# Fitting a minibinder to a Clostridium DUF5659 protein

A phenylalanine projects from a helix of the target, a DUF5659 domain-containing protein from Clostridium pasteurianum BC1, and meets two helices of an 84-residue minibinder. Every structure and binding outcome here is an in silico prediction, with nothing measured.

Target sequence: MDYVVTSERLKLYLFTLGFTYRQVPDRSGRQKYIWLFSKTDMLFDALTFFSQNKQRMIKIKKLQQNKHST

Starting binder: SELRRLLMEFQESAARFMRRLIREQGEESISPRIIRLLRRLERLLEEYRGVSEEDEEEAEELEEEIISAIDELFAVLEGEEESQ

Predicted complex (target, then binder):
């Protein structure tokens, strides 16, 4: 069963990590293409890593800026 | 400190994820640039672990290097970096 990705940024992230996809027209018409990845445990691990560490980096940069403000 | 904790948590998470990814998909499926950045991060974090928290100047220099390396890693992962 396929995992549908509608974000080009997320598609590039997964592709860079070695996941393959199929590009298909978006039948909804909202955009030109969507990207289909195989649903695997490793795919979901990659999605979790991306989201968790993106949030962590926001906190890190805020803390770094606060050092310079004080 | 909170910053030190978050940086160490990042390394633990990244190391675990990458070991699993390599085991499942093979190292050849991953860009050599990403492998080099992860090794650089590992070296920086190991050095950082050895720095006394009382040595604020050295700790801050390493923190800046580590954060810069993490920024570069995600830029490469998201396709925003040059492919050189």
């Amino acid at each position: 069963m396929d995992y549908v990705v509608t974000s080009e940024r997320l598609k590039l992230y997964l592709f860079t990590l070695g996941f393959t996809y199929r590009q298909v027209p978006d039948r909804s018409g909202r955009q030109k293409y969507i990207w289909l990845f195989s649903k695997t445990d490793m795919l979901f691990d990659a999605l979790t890593f991306f989201s968790q560490n993106k949030q962590r980096m926001i906190k890190i940069k805020k803390l770094q800026q606060n050092k310079h403000s004080t | 400190s909170e910053l030190r904790r978050l940086l160490m948590e990042f390394q633990e998470s990244a190391a675990r994820f990458m070991r699993r990814l390599i085991r499942e998909q093979g190292e050849e499926s991953i860009s050599p640039r990403i492998i080099r950045l992860l090794r650089r991060l590992e070296r920086l974090l190991e050095e950082y672990r050895g720095v006394s928290e009382e040595d604020e100047e050295e700790a801050e220099e390493l923190e800046e290097e580590i954060i810069s390396a993490i920024d570069e890693l995600f830029a490469v992962l998201e396709g925003e970096e040059e492919s050189q």

That phenylalanine is target Phe49, touched by the binder's Ala14 and Phe17 on helix 1 and Phe74 on helix 3. Below, target residues are marked as such, and all others belong to the binder. Each mutant is built from and compared with the parent sequence, the best design so far.

## The central helices and their flanks

The first mutant has aspartate in place of Ser13, arginine in place of Glu61 and aspartate in place of Glu64. Ser13 hydrogen-bonds to target Asn53, Glu61 has no lasting contact, and Glu64 grazes target Gln64 and His68. This variant is predicted to bind better and becomes the parent sequence. Asp13 forms a salt bridge with target Arg56 and rests on target Phe49, while Asp64 hydrogen-bonds to target Gln64 and His68. Either could help; Arg61 stays off the interface.

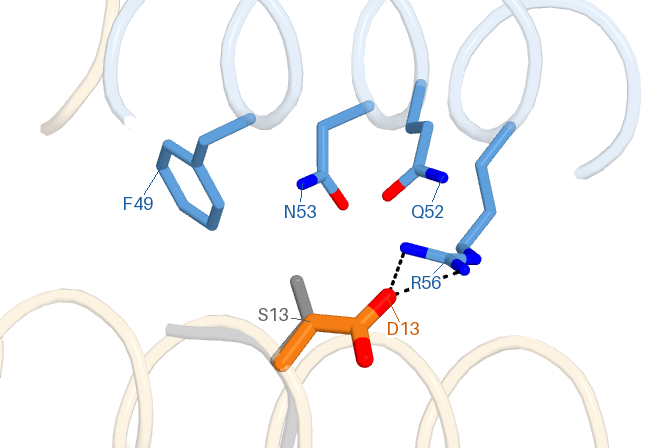
Aspartate in place of Ser13 by target Phe49, Asn53 and Arg56, with the old side chain gray, the new orange and the target blue. Each close-up shows one of several predicted models, with close polar atoms joined by dashes; only those that persist from model to model count as bonds in the text.

Next come leucine in place of Ile34, isoleucine in place of Leu62 and methionine in place of Leu77. Ile34 brushes target Thr16, Leu62 makes no steady contact, and Leu77 sits against target Tyr13 and Leu17, its backbone hydrogen-bonded to target Thr16. The set is predicted to underperform the parent sequence. Leu34 reaches target Thr16, but Met77 keeps only target Tyr13, suggesting that branched leucine fits this patch better.

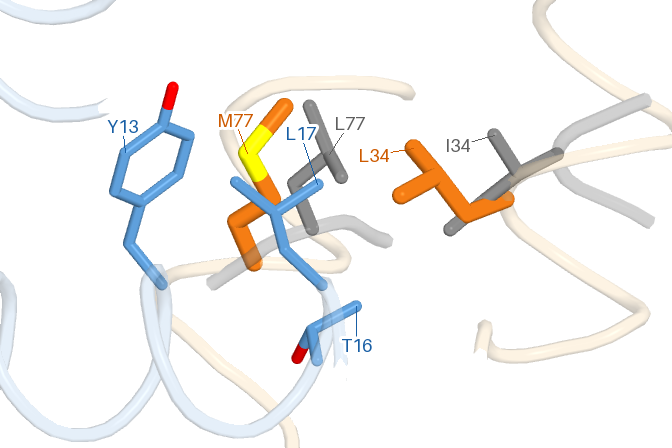
Methionine in place of Leu77 and leucine in place of Ile34, by target Tyr13, Thr16 and Leu17.

Now take leucine in place of Phe17, phenylalanine in place of Ile70 and aspartate in place of Glu80. Phe17 spans target Leu17, Met42, Asp45, Ala46 and Phe49; Ile70 touches target Met57; Glu80 pairs with target Arg9. These swaps are likely a setback. Phe70 keeps its partner, but the smaller leucine loses target Leu17 and Met42, and Asp80 loses the salt bridge. Both may simply lack reach.

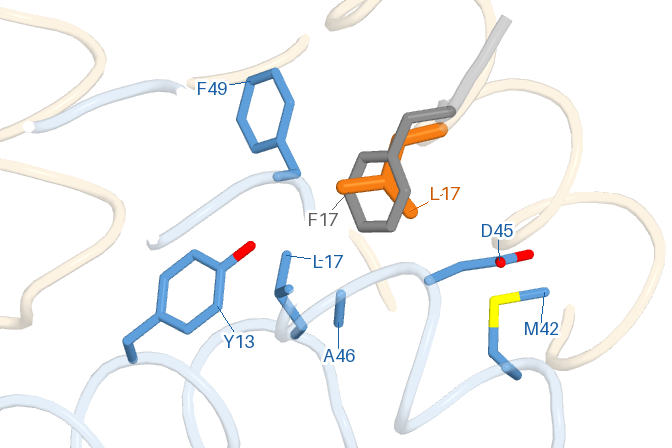
Leucine in place of Phe17, by target Leu17, Met42, Ala46 and Phe49.

Another mutant has tyrosine in place of Phe10, aspartate in place of Phe17 and arginine in place of Glu24. Phe10 lies on target Phe49 and Asn53, Phe17 fills its pocket, and Glu24 touches target Met42. In the model, it looks like a worse binder. Tyr10 hydrogen-bonds to target Asn53 and Arg24 keeps its contact, but Asp17 retains only target Phe49. A carboxylate probably suits this largely nonpolar pocket poorly.

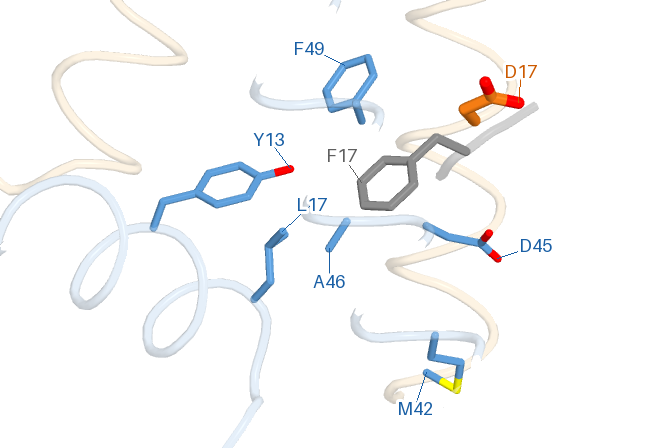
Aspartate in place of Phe17, by target Met42, Asp45, Ala46 and Phe49.

## The target's C-terminal helix and its neighbors

Consider glutamine in place of Leu7, alanine in place of Glu60 and glutamine in place of Asp64. Leu7 contacts target Ile60, Glu60 hydrogen-bonds to target His68, and Asp64 to target Gln64 and His68. Predicted binding is far worse. Those hydrogen bonds disappear and Gln7 hardly meets target Ile60, so polar and hydrophobic losses may add up.

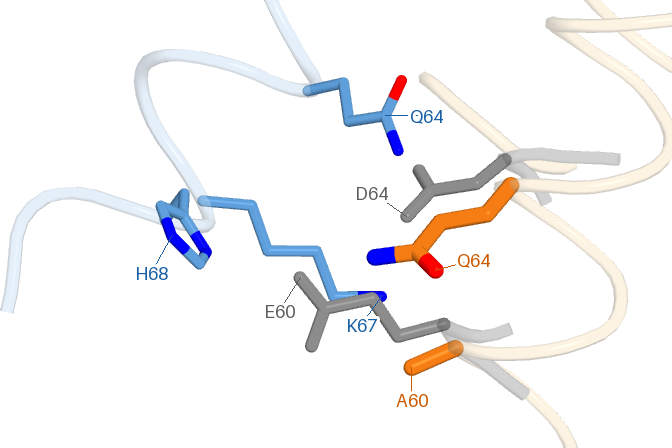
Glutamine in place of Asp64 and alanine in place of Glu60, by target Gln64, Lys67 and His68.

The next swaps are glutamine in place of Phe10, tyrosine in place of Arg20 and glutamate in place of Asp71. Phe10 touches target Phe49 and Asn53, while Arg20 and Asp71 form salt bridges with target Asp45 and Lys61, respectively. The set is expected to underperform the parent sequence. Gln10 hydrogen-bonds to target Asn53 and Arg56, Tyr20 to target Asp45, and Glu71 keeps its bridge. The new hydrogen bonds apparently cannot repay a lost aromatic contact and charge pair.

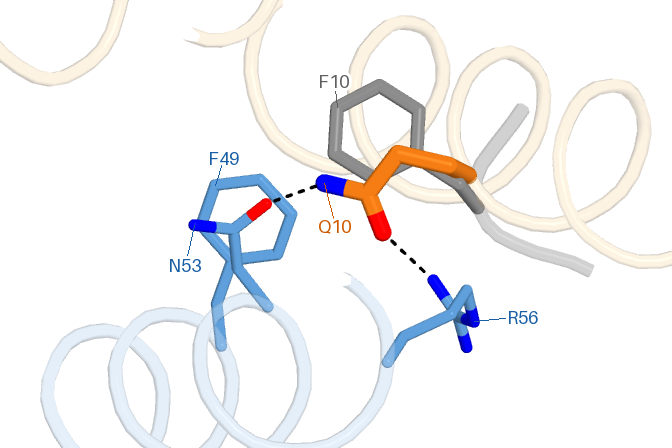
Glutamine in place of Phe10, by target Phe49, Asn53 and Arg56.

Then come aspartate in place of Glu9, isoleucine in place of Phe10 and arginine in place of Glu24. The old residues respectively pair with target Arg56, lie on target Phe49 and Asn53, and touch target Met42. This is likely a large setback. Asp9 touches target Arg56 without a salt bridge, and Ile10 leaves target Phe49, as tyrosine and glutamine do. Either loss may matter, as may the distant hydrogen bonds to target His68 that also vanish.

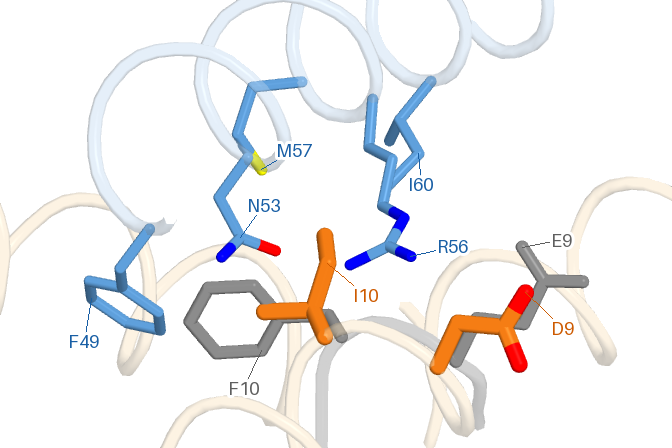
Isoleucine in place of Phe10 and aspartate in place of Glu9, by target Phe49, Asn53 and Arg56.

This mutant has serine in place of Asp13, valine in place of Ile34 and glutamate in place of Asp64. Asp13 pairs with target Arg56, Ile34 grazes target Thr16, and Asp64 bonds to target Gln64 and His68. It looks like a weaker binder in the prediction. Ser13 returns to target Asn53 and Glu64 makes neither hydrogen bond. Since Arg61 is still present, the earlier gain probably owes something to one or both aspartates.

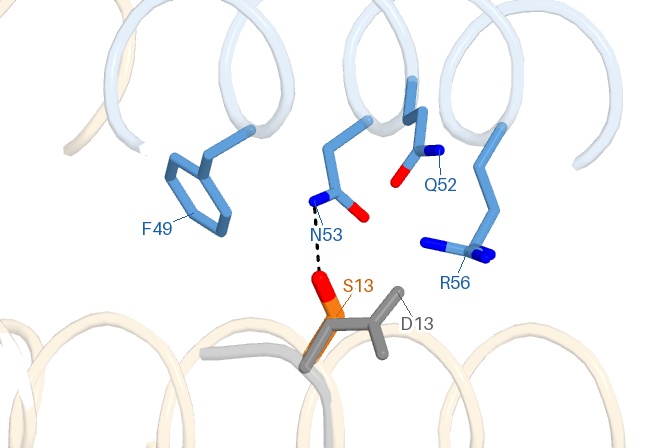
Serine in place of Asp13, by target Phe49, Asn53 and Arg56.

## Around target Met42 and Phe49

Now come asparagine in place of Phe17, the pocket residue, and aspartate in place of Glu63, which pairs with target Lys67. The variant is predicted to bind far worse. The model cannot place it reliably, so there are no contacts to interpret, though a small polar residue would plausibly leave the pocket underfilled.

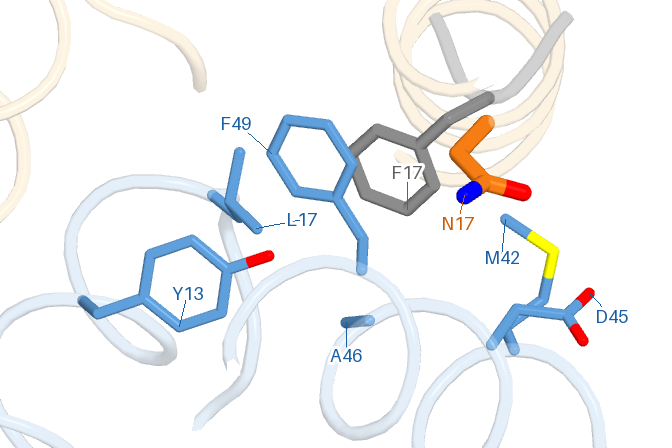
Asparagine in place of Phe17, with target Leu17, Met42, Ala46 and Phe49.

The following mutant has serine in place of Asp13, alanine in place of Leu21 and asparagine in place of Gln25. Asp13 pairs with target Arg56, Leu21 covers target Leu17, Phe19 and Met42, and Gln25 hydrogen-bonds to the backbone of target Leu17. It is computed to fall far below the parent sequence. Asn25 keeps that bond, but the salt bridge goes and Ala21 scarcely reaches target Met42, probably uncovering hydrophobic surface.

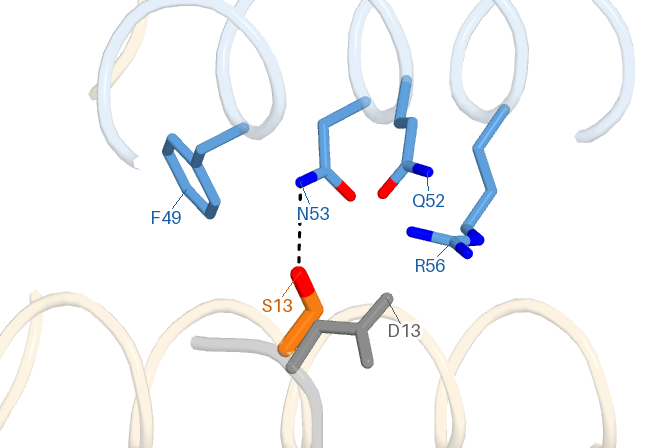
Serine in place of Asp13, with target Phe49, Gln52, Asn53 and Arg56.

Take methionine in place of Leu21, on that same patch, and tyrosine in place of Phe74, which lies on target Phe49 and Asn53. The pair is likely a major setback. Met21 keeps leucine's partners, but Tyr74 leaves target Phe49 and hydrogen-bonds to the backbone of target Lys54, while Leu77 loses target Thr16 and Leu17. The hydroxyl may pull the ring out of position.

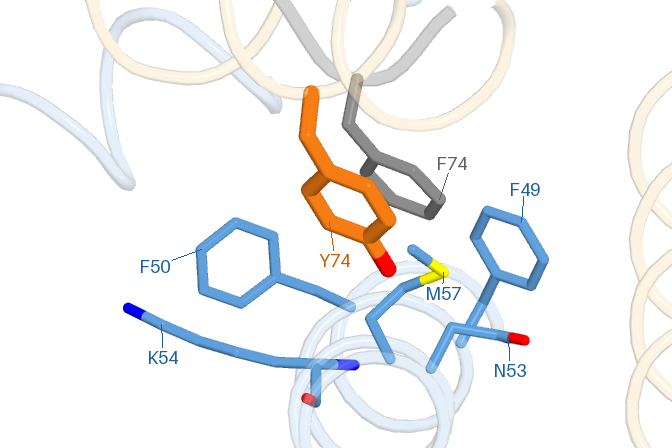
Tyrosine in place of Phe74, by target Phe49, Asn53, Lys54 and Met57.

## The edge from target Arg9 to Phe19

Next are tyrosine in place of Arg20, leucine in place of Gln25 and glutamine in place of Glu80. Arg20 pairs with target Asp45, Gln25 bonds to the backbone of target Leu17, and Glu80 pairs with target Arg9. The modelled mutant looks like a worse binder. All these polar links go, and Leu25's new packing against target Gly18 and Met42 seems too little compensation.

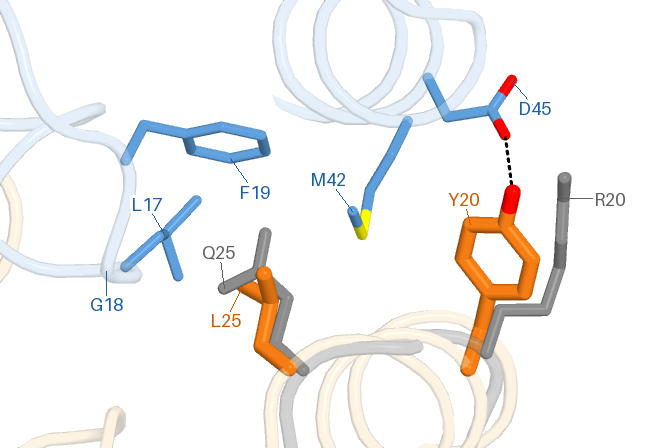
Leucine in place of Gln25 and tyrosine in place of Arg20, by target Gly18, Met42 and Asp45.

Another mutant has alanine in place of Leu7, valine in place of Leu77 and serine in place of Glu78. Leu7 touches target Ile60, Leu77 target Tyr13, Thr16 and Leu17, and Glu78 target Arg9 and Phe50. Its interface is predicted to bind far worse. Ala7 and Ser78 all but lose contact, and Val77 touches only target Tyr13 and Phe50. Shorter side chains probably loosen both ends of the interface.

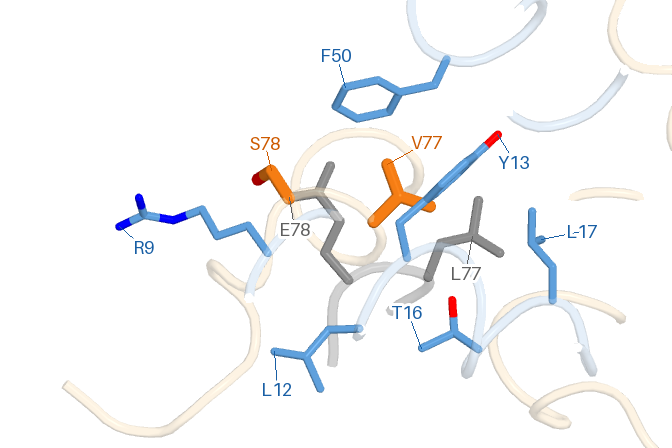
Valine in place of Leu77 and serine in place of Glu78, by target Arg9, Tyr13, Leu17 and Phe50.

Then come tyrosine in place of Leu21, aspartate in place of Ser29 and serine in place of Asp64. Leu21 covers target Leu17, Phe19 and Met42, Ser29 skims target Thr16 and Leu17, and Asp64 bonds to target Gln64 and His68. The set is predicted to outperform the parent sequence and replaces it. Tyr21 packs against target Leu17 and Met42 and hydrogen-bonds to the former's backbone. Asp29 and Ser64 make no lasting contact, so tyrosine is the likeliest contributor, though it is not tested alone.

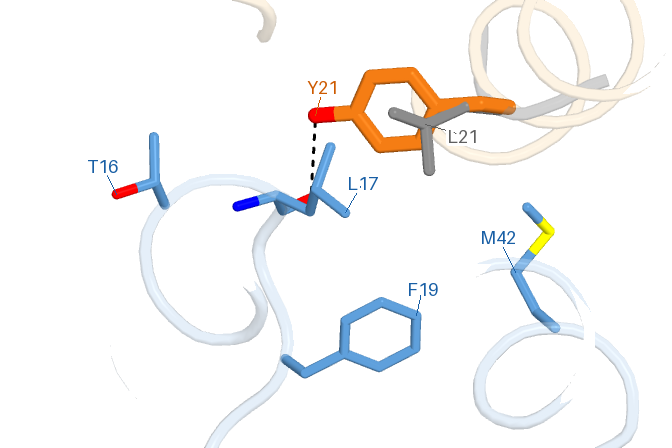
Tyrosine in place of Leu21, by target Leu17, Phe19 and Met42.

## The aromatic center and its rim

Now take serine in place of Asp13, leucine in place of Tyr21 and tyrosine in place of Phe74. Asp13 meets target Gln52 and Arg56, Tyr21 bonds to target Leu17, and Phe74 nestles among target Tyr13, Phe49, Phe50 and Asn53. This is likely a severe setback. The salt bridge and Tyr21's hydrogen bond go, and Tyr74 again turns to the backbone of target Lys54, abandoning its aromatic neighbors. Each change could contribute.

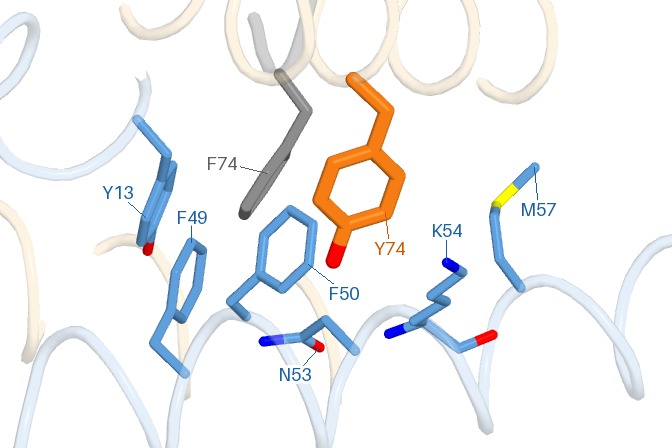
Tyrosine in place of Phe74, with target Tyr13, Phe49, Phe50 and Lys54.

The next mutant has valine in place of Phe17, tyrosine in place of Phe74 and histidine in place of Leu77. Both phenylalanines contact target Phe49, and Leu77 lies on target Tyr13 and Leu17. Computationally, it looks like a much worse binder. No dependable pose emerges, perhaps because so much of the hydrophobic center changes at once.

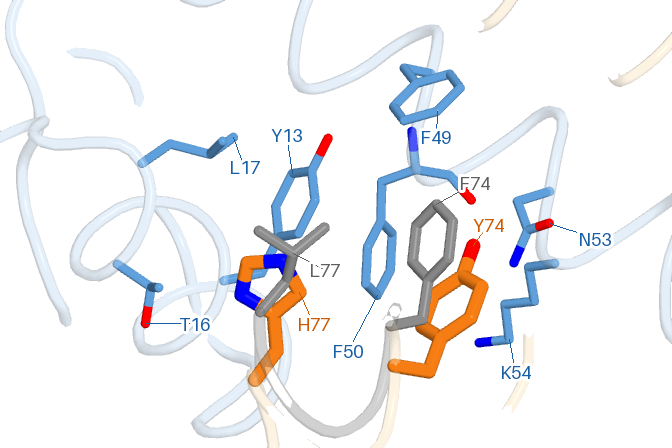
Tyrosine in place of Phe74 and histidine in place of Leu77, laid onto the parent sequence's pose by target Tyr13, Leu17 and Phe49.

Consider isoleucine in place of Tyr21, tyrosine in place of Glu60 and tryptophan in place of Asp71. Tyr21 bonds to target Leu17, Glu60 grazes target Lys67, and Asp71 pairs with target Lys61. The variant is expected to bind far worse. Tyr60 hydrogen-bonds to target His68 and Trp71 lies on target Met57 and Lys61, but the salt bridge and the backbone bond at position 21 are lost. Added bulk apparently does not replace them.

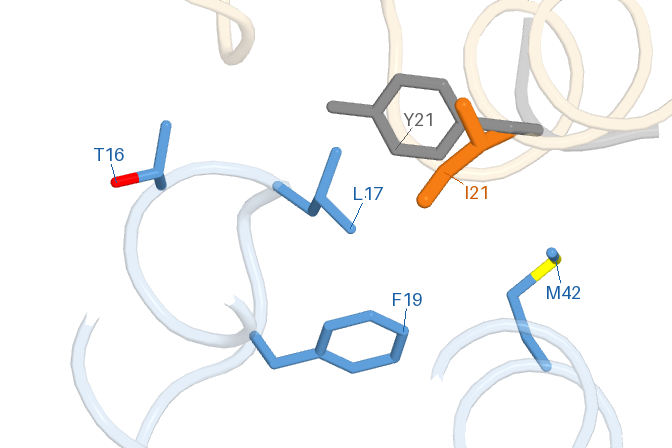
Isoleucine in place of Tyr21, by target Leu17, Phe19 and Met42.

Then come lysine in place of Gln11 and aspartate in place of Ser64, where neither old residue steadily touches the target. The pair is predicted to outperform the parent sequence and is carried forward. Lys11 stays off the interface, while Asp64 restores the hydrogen bonds to target Gln64 and His68. Those probably explain the gain, suggesting that the earlier Ser64 mutant advanced despite its serine.

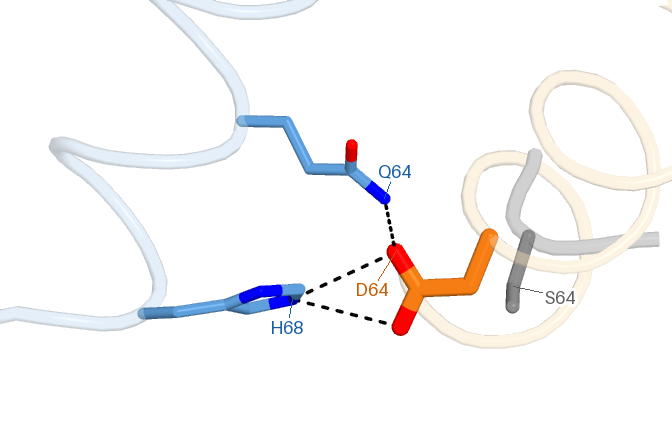
Aspartate in place of Ser64, by target Gln64 and His68.

Another mutant has leucine in place of Tyr21, which contacts target Leu17 and Met42, and asparagine in place of Ser31, a loop residue without steady contact. It is likely a setback. Asn31 only brushes target Thr16, and Leu21 keeps the packing but has no hydroxyl for the backbone bond, which again points to tyrosine's value.

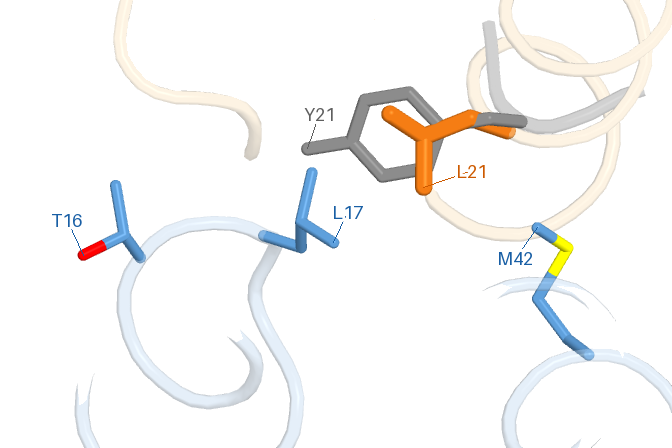
Leucine in place of Tyr21, by target Thr16, Leu17 and Met42.

## The whole interface

The best design carries Lys11, Asp13, Tyr21, Asp29, Arg61 and Asp64. It is predicted to bind far better than the start, with a confidently modelled interface.

Final binder: SELRRLLMEFKEDAARFMRRYIREQGEEDISPRIIRLLRRLERLLEEYRGVSEEDEEEAERLEDEIISAIDELFAVLEGEEESQ

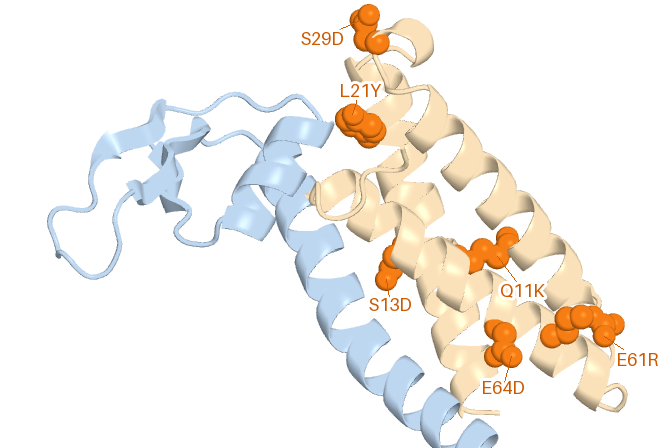
The final complex, with the target pale blue, the binder pale orange and side chains that differ from the start as orange spheres.

The predictions favor a hydrophobic center: phenylalanines at binder positions 10, 17 and 74 around target Phe49, and Leu77 against target Tyr13 and Leu17. At its edge, they favor Tyr21, which both packs and hydrogen-bonds to the target backbone. Around the rim, they favor Glu9 and Asp13 facing target Arg56, Arg20 facing target Asp45, Asp71 facing target Lys61, and the short carboxylate of Asp64 facing target Gln64 and His68.

Because swaps come in groups, individual roles remain inferences. Even so, the predictions argue against smaller or polar residues at position 17, an added hydroxyl at 74, trimming Leu7 or Leu77, and trading the rim's salt bridges for neutral bulk.